# Fitting a helical minibinder to a YcfA family protein

This site on a YcfA family protein poses a mixed chemical problem. Its helices expose aromatic and aliphatic side chains among both acidic and basic ones, so a binder must cover a greasy surface while accommodating charges of either sign.

Target sequence: MGKYEKLLFQILRGSSDANISFSDLVKLLSHFGFEMRVKGSHHIFRKDGVEERPNLQKEGSKAKPYQVKQVRNLILKYKLGDEE

Starting minibinder, 86 residues: HNNGPLSPEEAEELRRRIRYYRGIINILVTGLPISFAILRILRAIGGRRARRLARRVHRIAQALFDMHARPNARVQAAEARLAAGQ

Here is the predicted structure of the unmutated complex.
Amino acid sequence: MGKYEKLLFQILRGSSDANISFSDLVKLLSHFGFEMRVKGSHHIFRKDGVEERPNLQKEGSKAKPYQVKQVRNLILKYKLGDEE
Amino acid sequence: HNNGPLSPEEAEELRRRIRYYRGIINILVTGLPISFAILRILRAIGGRRARRLARRVHRIAQALFDMHARPNARVQAAEARLAAGQ
Repeated sequence: MGKYEKLLFQILRGSSDANISFSDLVKLLSHFGFEMRVKGSHHIFRKDGVEERPNLQKEGSKAKPYQVKQVRNLILKYKLGDEE
Repeated sequence: HNNGPLSPEEAEELRRRIRYYRGIINILVTGLPISFAILRILRAIGGRRARRLARRVHRIAQALFDMHARPNARVQAAEARLAAGQ
């Protein structure tokens, strides 16, 4: 249904990590409530309650698979997208 | 010896492991959109009974997230081993 739910499930499935837009990945993190700071090509994220501070460097229009893996691990660890 | 070169047989075993756990992940990921759709409906209905059922469905969604972690870790470990051994 929602654009972000489709991306969430694509990331959780893990079979298309090379085909995820960098801008969509950034928007997904923002949707989950991360604050973002941009320094050059680096997009640095933080959220209260999340230990990690992902630093995603933009290198073209596609996210790198390791960046997608990093976000997937955050989603699973903190159950991002699970609304109560 | 986990980081050394892989024999063809070792590499194929890792690929089979990846396929197996990705199959499990696909089943779990199918359950999440179903749970989310049910939650949206129950929250739209409202009322005491719908809220009670929504809490139960929410616990199922949480369990699906929890059950996802191990297969995901197994896939990532196997993928890392393949990359290191090639």

Two binder helices meet the site. The first lies against target Glu5, Phe9, Leu12 and Arg13, and the second runs past target Arg72, Asn73, Leu76, Lys79 and Asp82. Every swap is made in the binder, and each candidate is compared with the template, meaning the best design so far. Structures and effects alike are computed rather than measured, with each effect drawn from a comparison of predicted interfaces.

## Candidate 1

Swapping glutamine 76 to glutamate and arginine 22 to glutamine gives a predicted gain. On the second helix, Glu76 keeps the hydrogen bond to target Asn73 and adds a salt bridge with target Arg72. On the first, the hydrogen bond from position 22 moves from the backbone of target Gly14 to that of Arg13. The new charge pair is a plausible cause, though neither swap is isolated. Both enter the template.

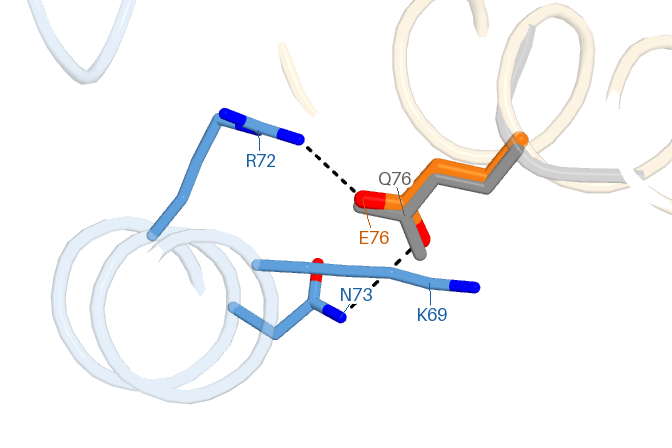
Glutamine 76 to glutamate, with the old side chain gray, the new one orange, and target Lys69, Arg72 and Asn73 blue. In every panel, a dashed line is a polar contact in that particular model; only those that persist from model to model count as bonds in the text.

## Candidate 2

With isoleucine 25 to leucine and asparagine 72 to threonine, predicted affinity decreases sharply. Leu25 loses the packing against target Arg13, and nearby binder Val29 lets go of target Leu12. Thr72 still touches target Leu76 but lacks the amide's hydrogen bonds to target Arg72 and Asn73. Even conservative swaps can remove contacts that depend on shape and reach.

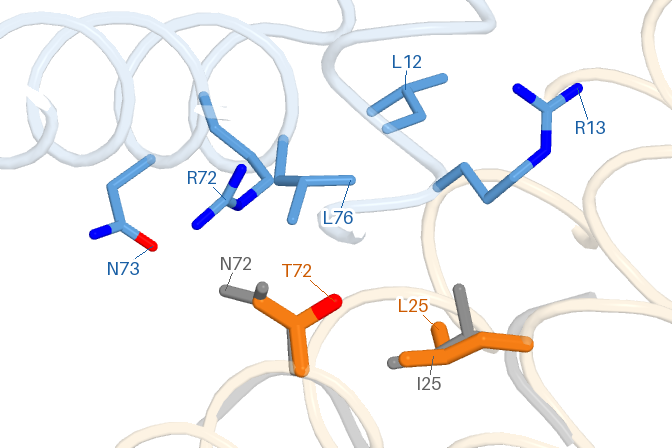
Asparagine 72 to threonine and isoleucine 25 to leucine, with target Leu12, Arg13, Arg72, Asn73 and Leu76.

## Candidate 3

Asparagine 26 to histidine with arginine 40 to tyrosine is computed to be strongly unfavorable. In the template, Asn26 only grazes target Arg13, and Arg40 only grazes target Met1 and Glu5. The candidate cannot be placed reliably, and those light contacts do not explain so large a loss.

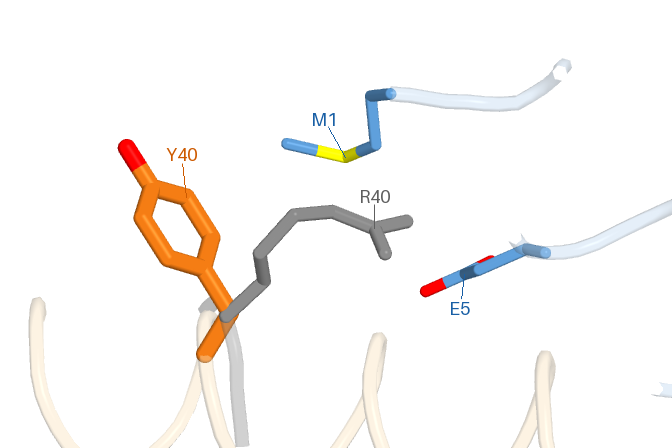
Arginine 40 to tyrosine, overlaid on the template's pose near target Met1 and Glu5.

## Candidate 4

Valine 29 to phenylalanine and glutamine 62 to asparagine bring a large predicted loss. Val29 nestles among target Phe9, Leu12 and Arg13, whereas Phe29 misses Leu12. Asn62 stays against target Lys79, but other binder residues shed contacts with target Asp82, Glu83 and Glu84. The ring may be too bulky for its niche, shifting the binder.

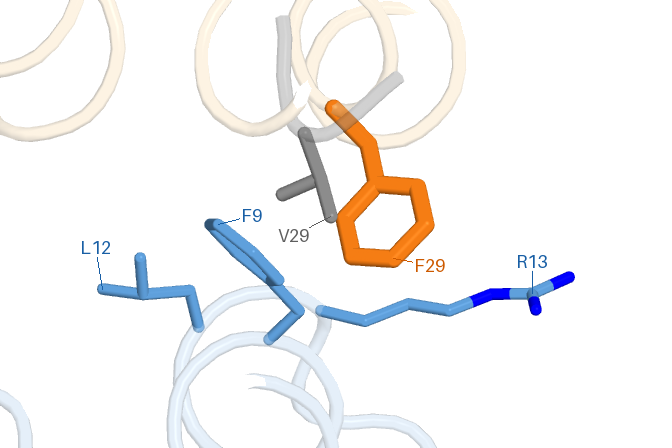
Valine 29 to phenylalanine among target Phe9, Leu12 and Arg13.

## Candidate 5

Pairing isoleucine 25 to valine with histidine 58 to tyrosine greatly decreases predicted affinity. In the template, Ile25 rests on target Arg13, while His58 hydrogen-bonds to target Asp82 and touches target Glu84. No dependable pose emerges to show which change is harmful.

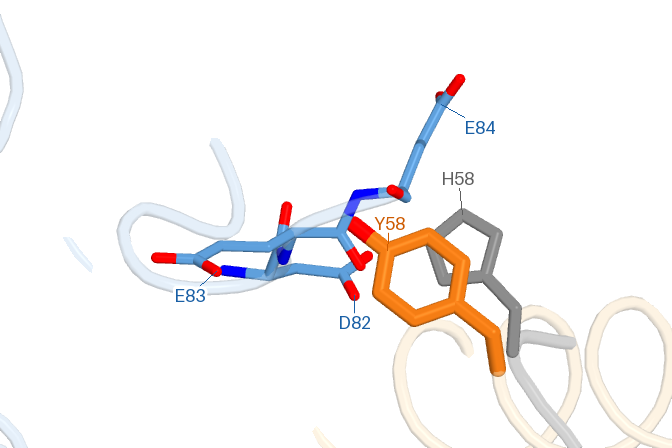
Histidine 58 to tyrosine, overlaid on the template's pose beside target Asp82, Glu83 and Glu84.

## Candidate 6

Glutamine 22 to aspartate plus asparagine 72 to tryptophan is computed to be highly unfavorable. The pose is uncertain, leaving only chemical inference. Aspartate cannot donate Gln22's hydrogen bond to the backbone of target Arg13, and a bulky indole is unlikely to reproduce Asn72's bonds to target Arg72 and Asn73.

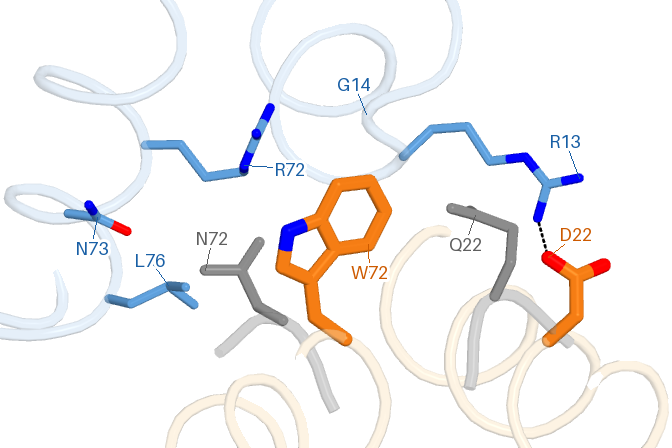
Asparagine 72 to tryptophan and glutamine 22 to aspartate, with target Arg13, Gly14, Arg72, Asn73 and Leu76.

## Candidate 7

With histidine 58 to arginine and glutamine 62 to asparagine, predicted affinity increases. Arg58 turns a hydrogen bond with target Asp82 into a salt bridge, while Asn62 maintains contact with target Lys79. Binder Arg43 also pairs with Asp82, leaving the backbone of target Glu83, and binder Phe65 trades Asp82 for target Leu76. Positive charge appears to suit this acidic loop. Both swaps are carried forward.

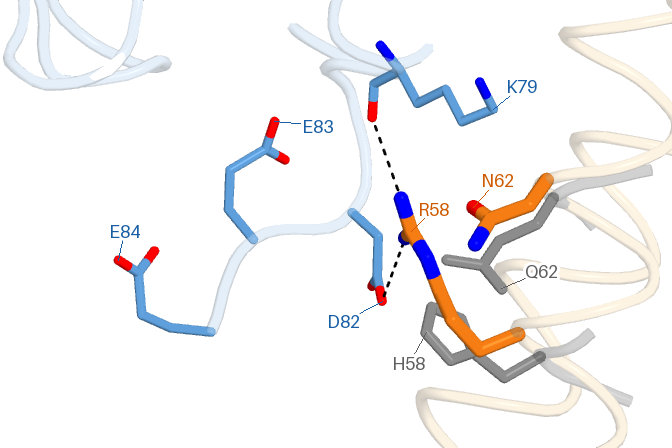
Histidine 58 to arginine and glutamine 62 to asparagine, with target Lys79, Asp82, Glu83 and Glu84.

## Candidate 8

Changing arginine 40 to asparagine and glutamate 76 to aspartate yields a predicted loss. Arg40 forms a salt bridge with target Glu5 in this template. Asn40 hardly reaches that residue, and binder Phe36 loses touch with it too. Asp76 retains the bridge to target Arg72 but drops the bond to target Asn73. Both replacements may be too short, and one also removes a charge.

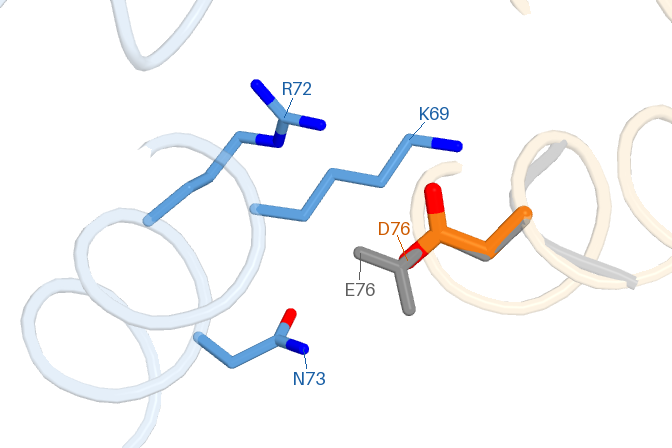
Glutamate 76 to aspartate beside target Lys69, Arg72 and Asn73.

## Candidate 9

Leucine 39 to arginine and histidine 68 to glutamine leave predicted affinity about level. Where Leu39 merely brushes target Asp82, Arg39 forms a salt bridge, but binder Arg43 loses its own. Gln68 keeps target Leu76 while giving up both packing and a backbone hydrogen bond with target Leu12. The bridge from binder Glu76 to target Arg72 also disappears. Gains and losses seem to cancel, and the template stands.

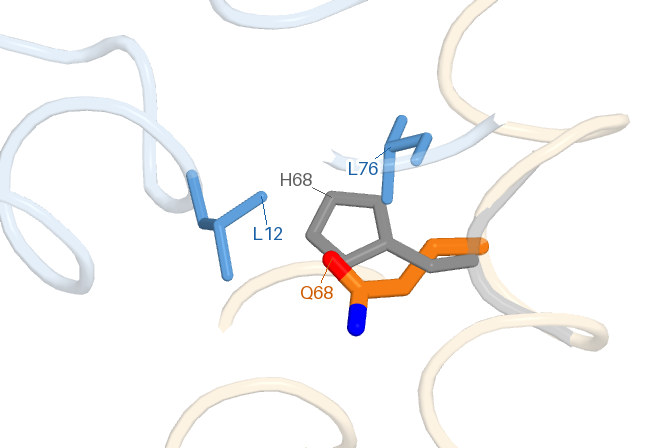
Histidine 68 to glutamine with target Leu12 and Leu76.

## Candidate 10

Together, glutamine 22 to tyrosine and arginine 58 to tyrosine are computed to be unfavorable. Tyr22 lies against target Gly14 and bonds to its backbone instead of that of target Arg13. Tyr58 makes only glancing contact with target Asp82. The missing salt bridge probably outweighs any benefit from the added packing.

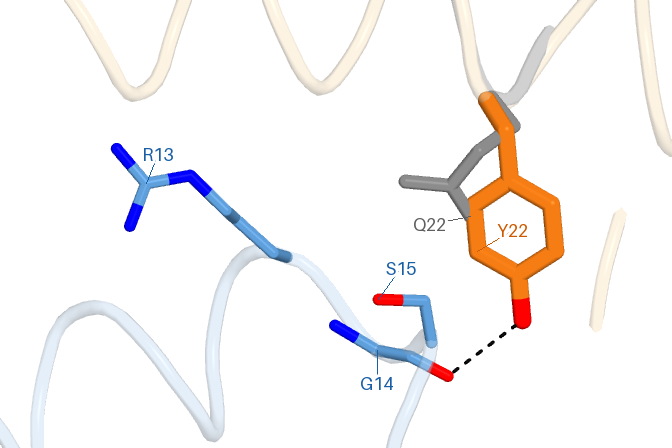
Glutamine 22 to tyrosine near target Arg13, Gly14 and Ser15.

## Candidate 11

After swapping arginine 43 to glutamate and asparagine 62 to serine, predicted affinity decreases. Glu43 forfeits the bridge to target Asp82 and puts negative charge near an acidic loop. Ser62 gains a hydrogen bond to target Lys79, apparently too little to compensate, while binder Phe65 slips from target Leu76 back to Asp82.

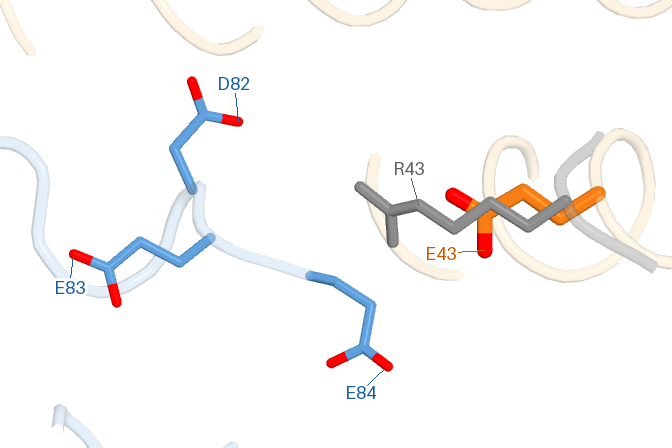
Arginine 43 to glutamate beside target Asp82, Glu83 and Glu84.

## Candidate 12

Arginine 40 to tyrosine with arginine 58 to leucine produces a large predicted loss. The arginines pair with target Glu5 and Asp82, respectively, and neither neutral replacement can form a salt bridge. Losing both is a likely explanation, although the candidate has no trustworthy pose to confirm it.

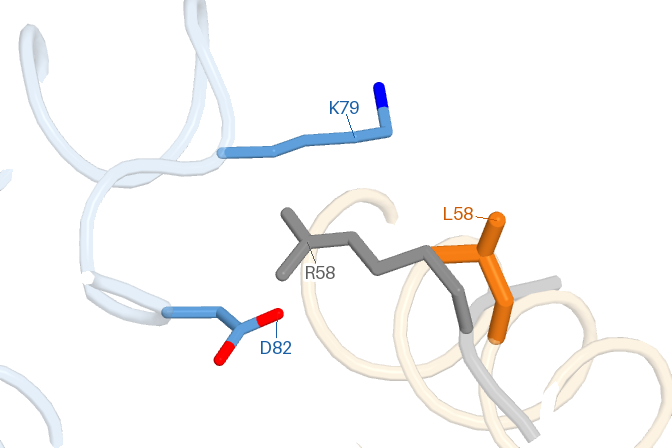
Arginine 58 to leucine, overlaid on the template's pose near target Lys79 and Asp82.

## Candidate 13

For arginine 43 to alanine and asparagine 62 to aspartate, the result is a predicted loss. Ala43 cannot reach target Asp82, and binder Phe36 also loses contact there. Asp62 leans on target Lys79 as asparagine does, with no salt bridge. Placing opposite charges close together does not guarantee that they pair.

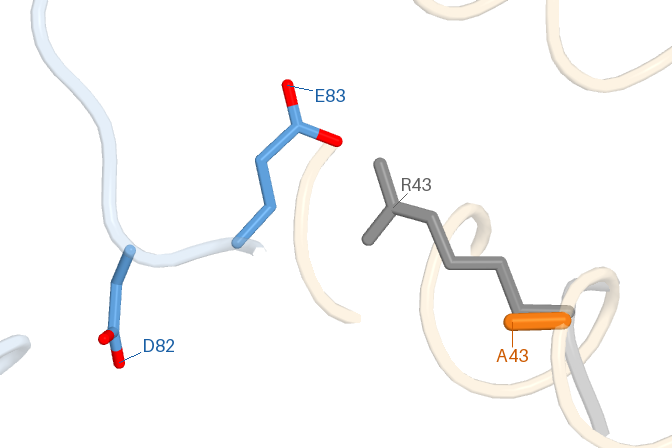
Arginine 43 to alanine near target Asp82 and Glu83.

## Candidate 14

Glutamine 22 to aspartate and glutamate 76 to arginine decrease predicted affinity steeply. Asp22 loses the backbone bond to target Arg13. Arg76 holds neither target Arg72 nor Asn73, plausibly because like charges repel. The disturbance spreads, with binder Val29, Phe36 and His68 each losing a target contact.

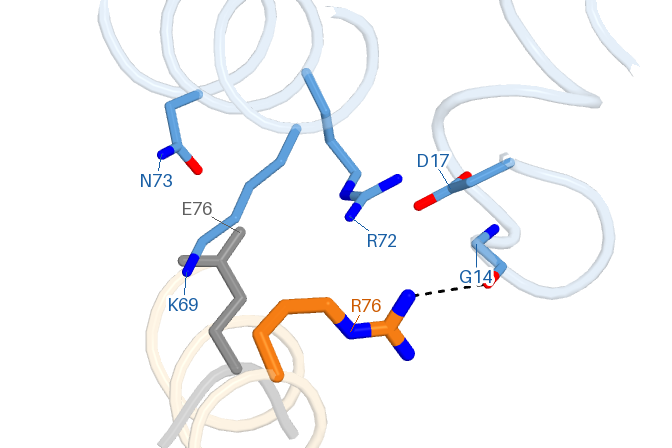
Glutamate 76 to arginine, with target residues including Lys69, Arg72 and Asn73.

## Candidate 15

Proline 33 to methionine with alanine 61 to lysine is computed to be favorable. Met33 keeps the contact with target Phe9, though binder Leu32 loses its own. Ala61 has no lasting partner, whereas Lys61 lies along target Asp82 and forms a salt bridge with it. Either the added charge pair or the removal of a proline from the first helix could help. Both swaps join the template.

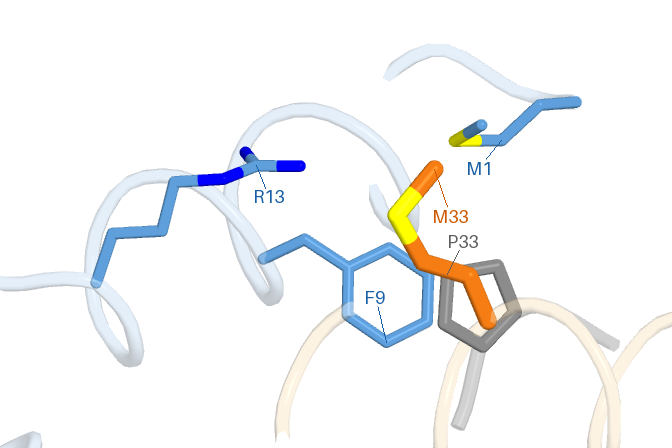
Proline 33 to methionine with target Met1, Phe9 and Arg13.

## Candidate 16

Swapping isoleucine 25 to valine and asparagine 62 to phenylalanine leads to a predicted loss. Val25 still meets target Arg13 and Phe62 still meets target Lys79, so the contacts do not explain the result. Valine may cover less surface, or the ring may suit its polar surroundings poorly.

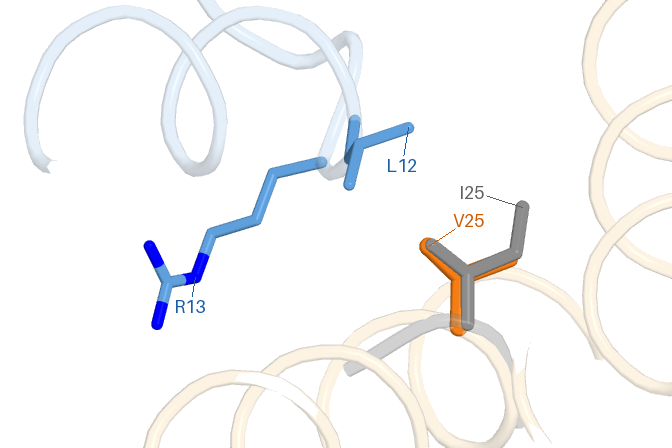
Isoleucine 25 to valine beside target Leu12 and Arg13.

## Candidate 17

With lysine 61 to valine and asparagine 72 to lysine, predicted affinity decreases. Val61 no longer engages target Asp82. Lys72 preserves contacts with target Asn73 and Leu76, but replaces the hydrogen bond to target Arg72 with a close, presumably repulsive, positive charge. Binder His68 also loses its packing against target Leu12.

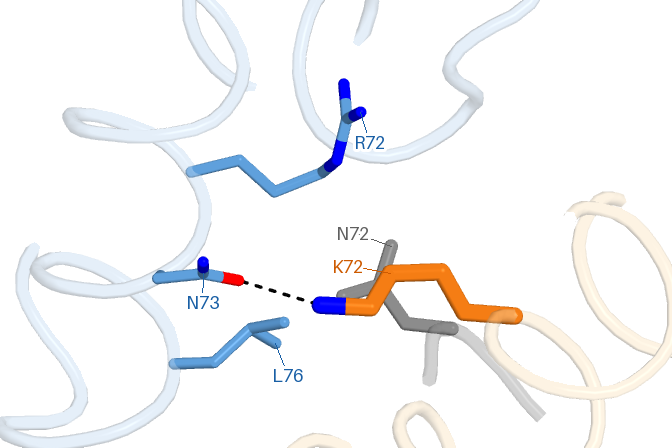
Asparagine 72 to lysine among target Arg72, Asn73 and Leu76.

## Candidate 18

Isoleucine 25 to glutamate plus lysine 61 to phenylalanine is computed to be very unfavorable. Glu25 leaves target Arg13 despite their opposite charges, suggesting that this position needs nonpolar packing. Phe61 touches target Asp82 but cannot bridge to it. Binder Gln22 loses its backbone bond and Phe36 loses target Leu8 and Gly81, which new contacts with target Met1 and Ile75 apparently cannot offset.

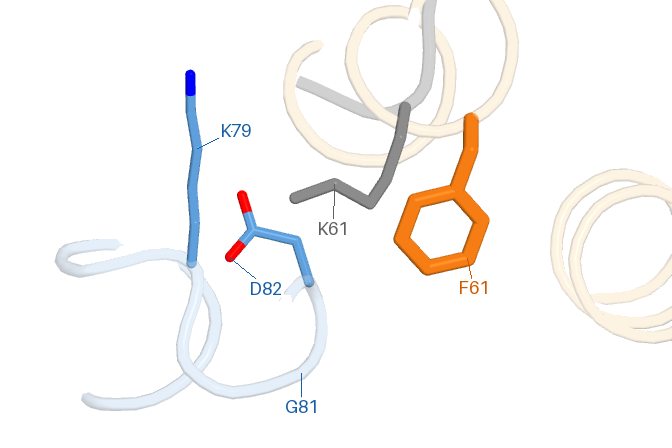
Lysine 61 to phenylalanine near target Lys79, Gly81 and Asp82.

## Candidate 19

Arginine 40 to lysine and aspartate 66 to glutamate are computed to be roughly neutral. Lys40 preserves the salt bridge with target Glu5, and Glu66 preserves the one with target Lys79 while adding some packing. Charge seems to matter more here than exact identity. The template is unchanged.

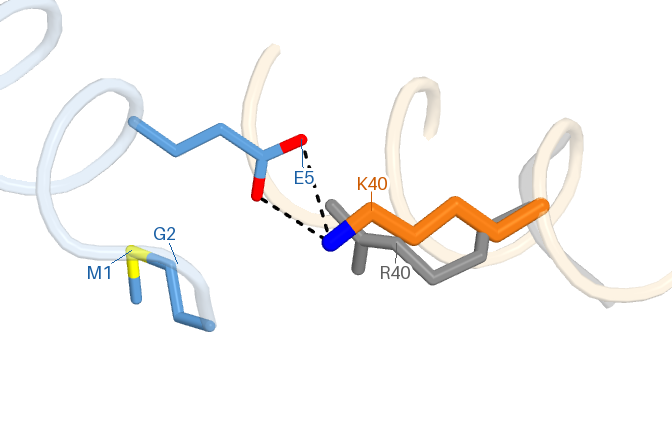
Arginine 40 to lysine beside target Met1, Gly2 and Glu5.

## The resulting design

Candidate 15 is the best overall, with a large predicted gain over the start and a confidently modelled interface. It carries arginine 22 to glutamine, proline 33 to methionine, histidine 58 to arginine, alanine 61 to lysine, glutamine 62 to asparagine and glutamine 76 to glutamate.

Final sequence: HNNGPLSPEEAEELRRRIRYYQGIINILVTGLMISFAILRILRAIGGRRARRLARRVRRIKNALFDMHARPNARVEAAEARLAAGQ

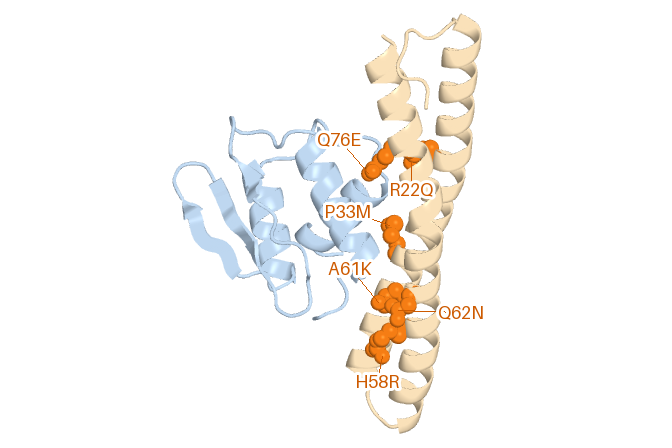
The whole final complex, with the target pale blue, the binder pale orange and side chains that differ from the start as orange spheres.

## What this target wants

The predictions favor a nonpolar center. Binder Ile25, Val29, Met33 and Phe36 cover the patch around target Phe9 and Arg13, while binder Phe65 and His68 cover target Leu76. Amides at binder positions 22 and 72 supply hydrogen bonds, the first to the backbone of target Arg13 and the second to target Arg72 and Asn73.

Around that center, they favor complementary charges: arginine or lysine at 40 for target Glu5, an acid at 66 for target Lys79, and glutamate at 76 for target Arg72. Basic side chains at 43, 58 and 61 suit the loop around target Asp82, although only Lys61 steadily engages it in the final model.

The predictions disfavor removing or reversing these charges, replacing Ile25 or Asn72, and putting a large ring at 29. Because the swaps come in pairs, each of these single-position preferences remains an inference.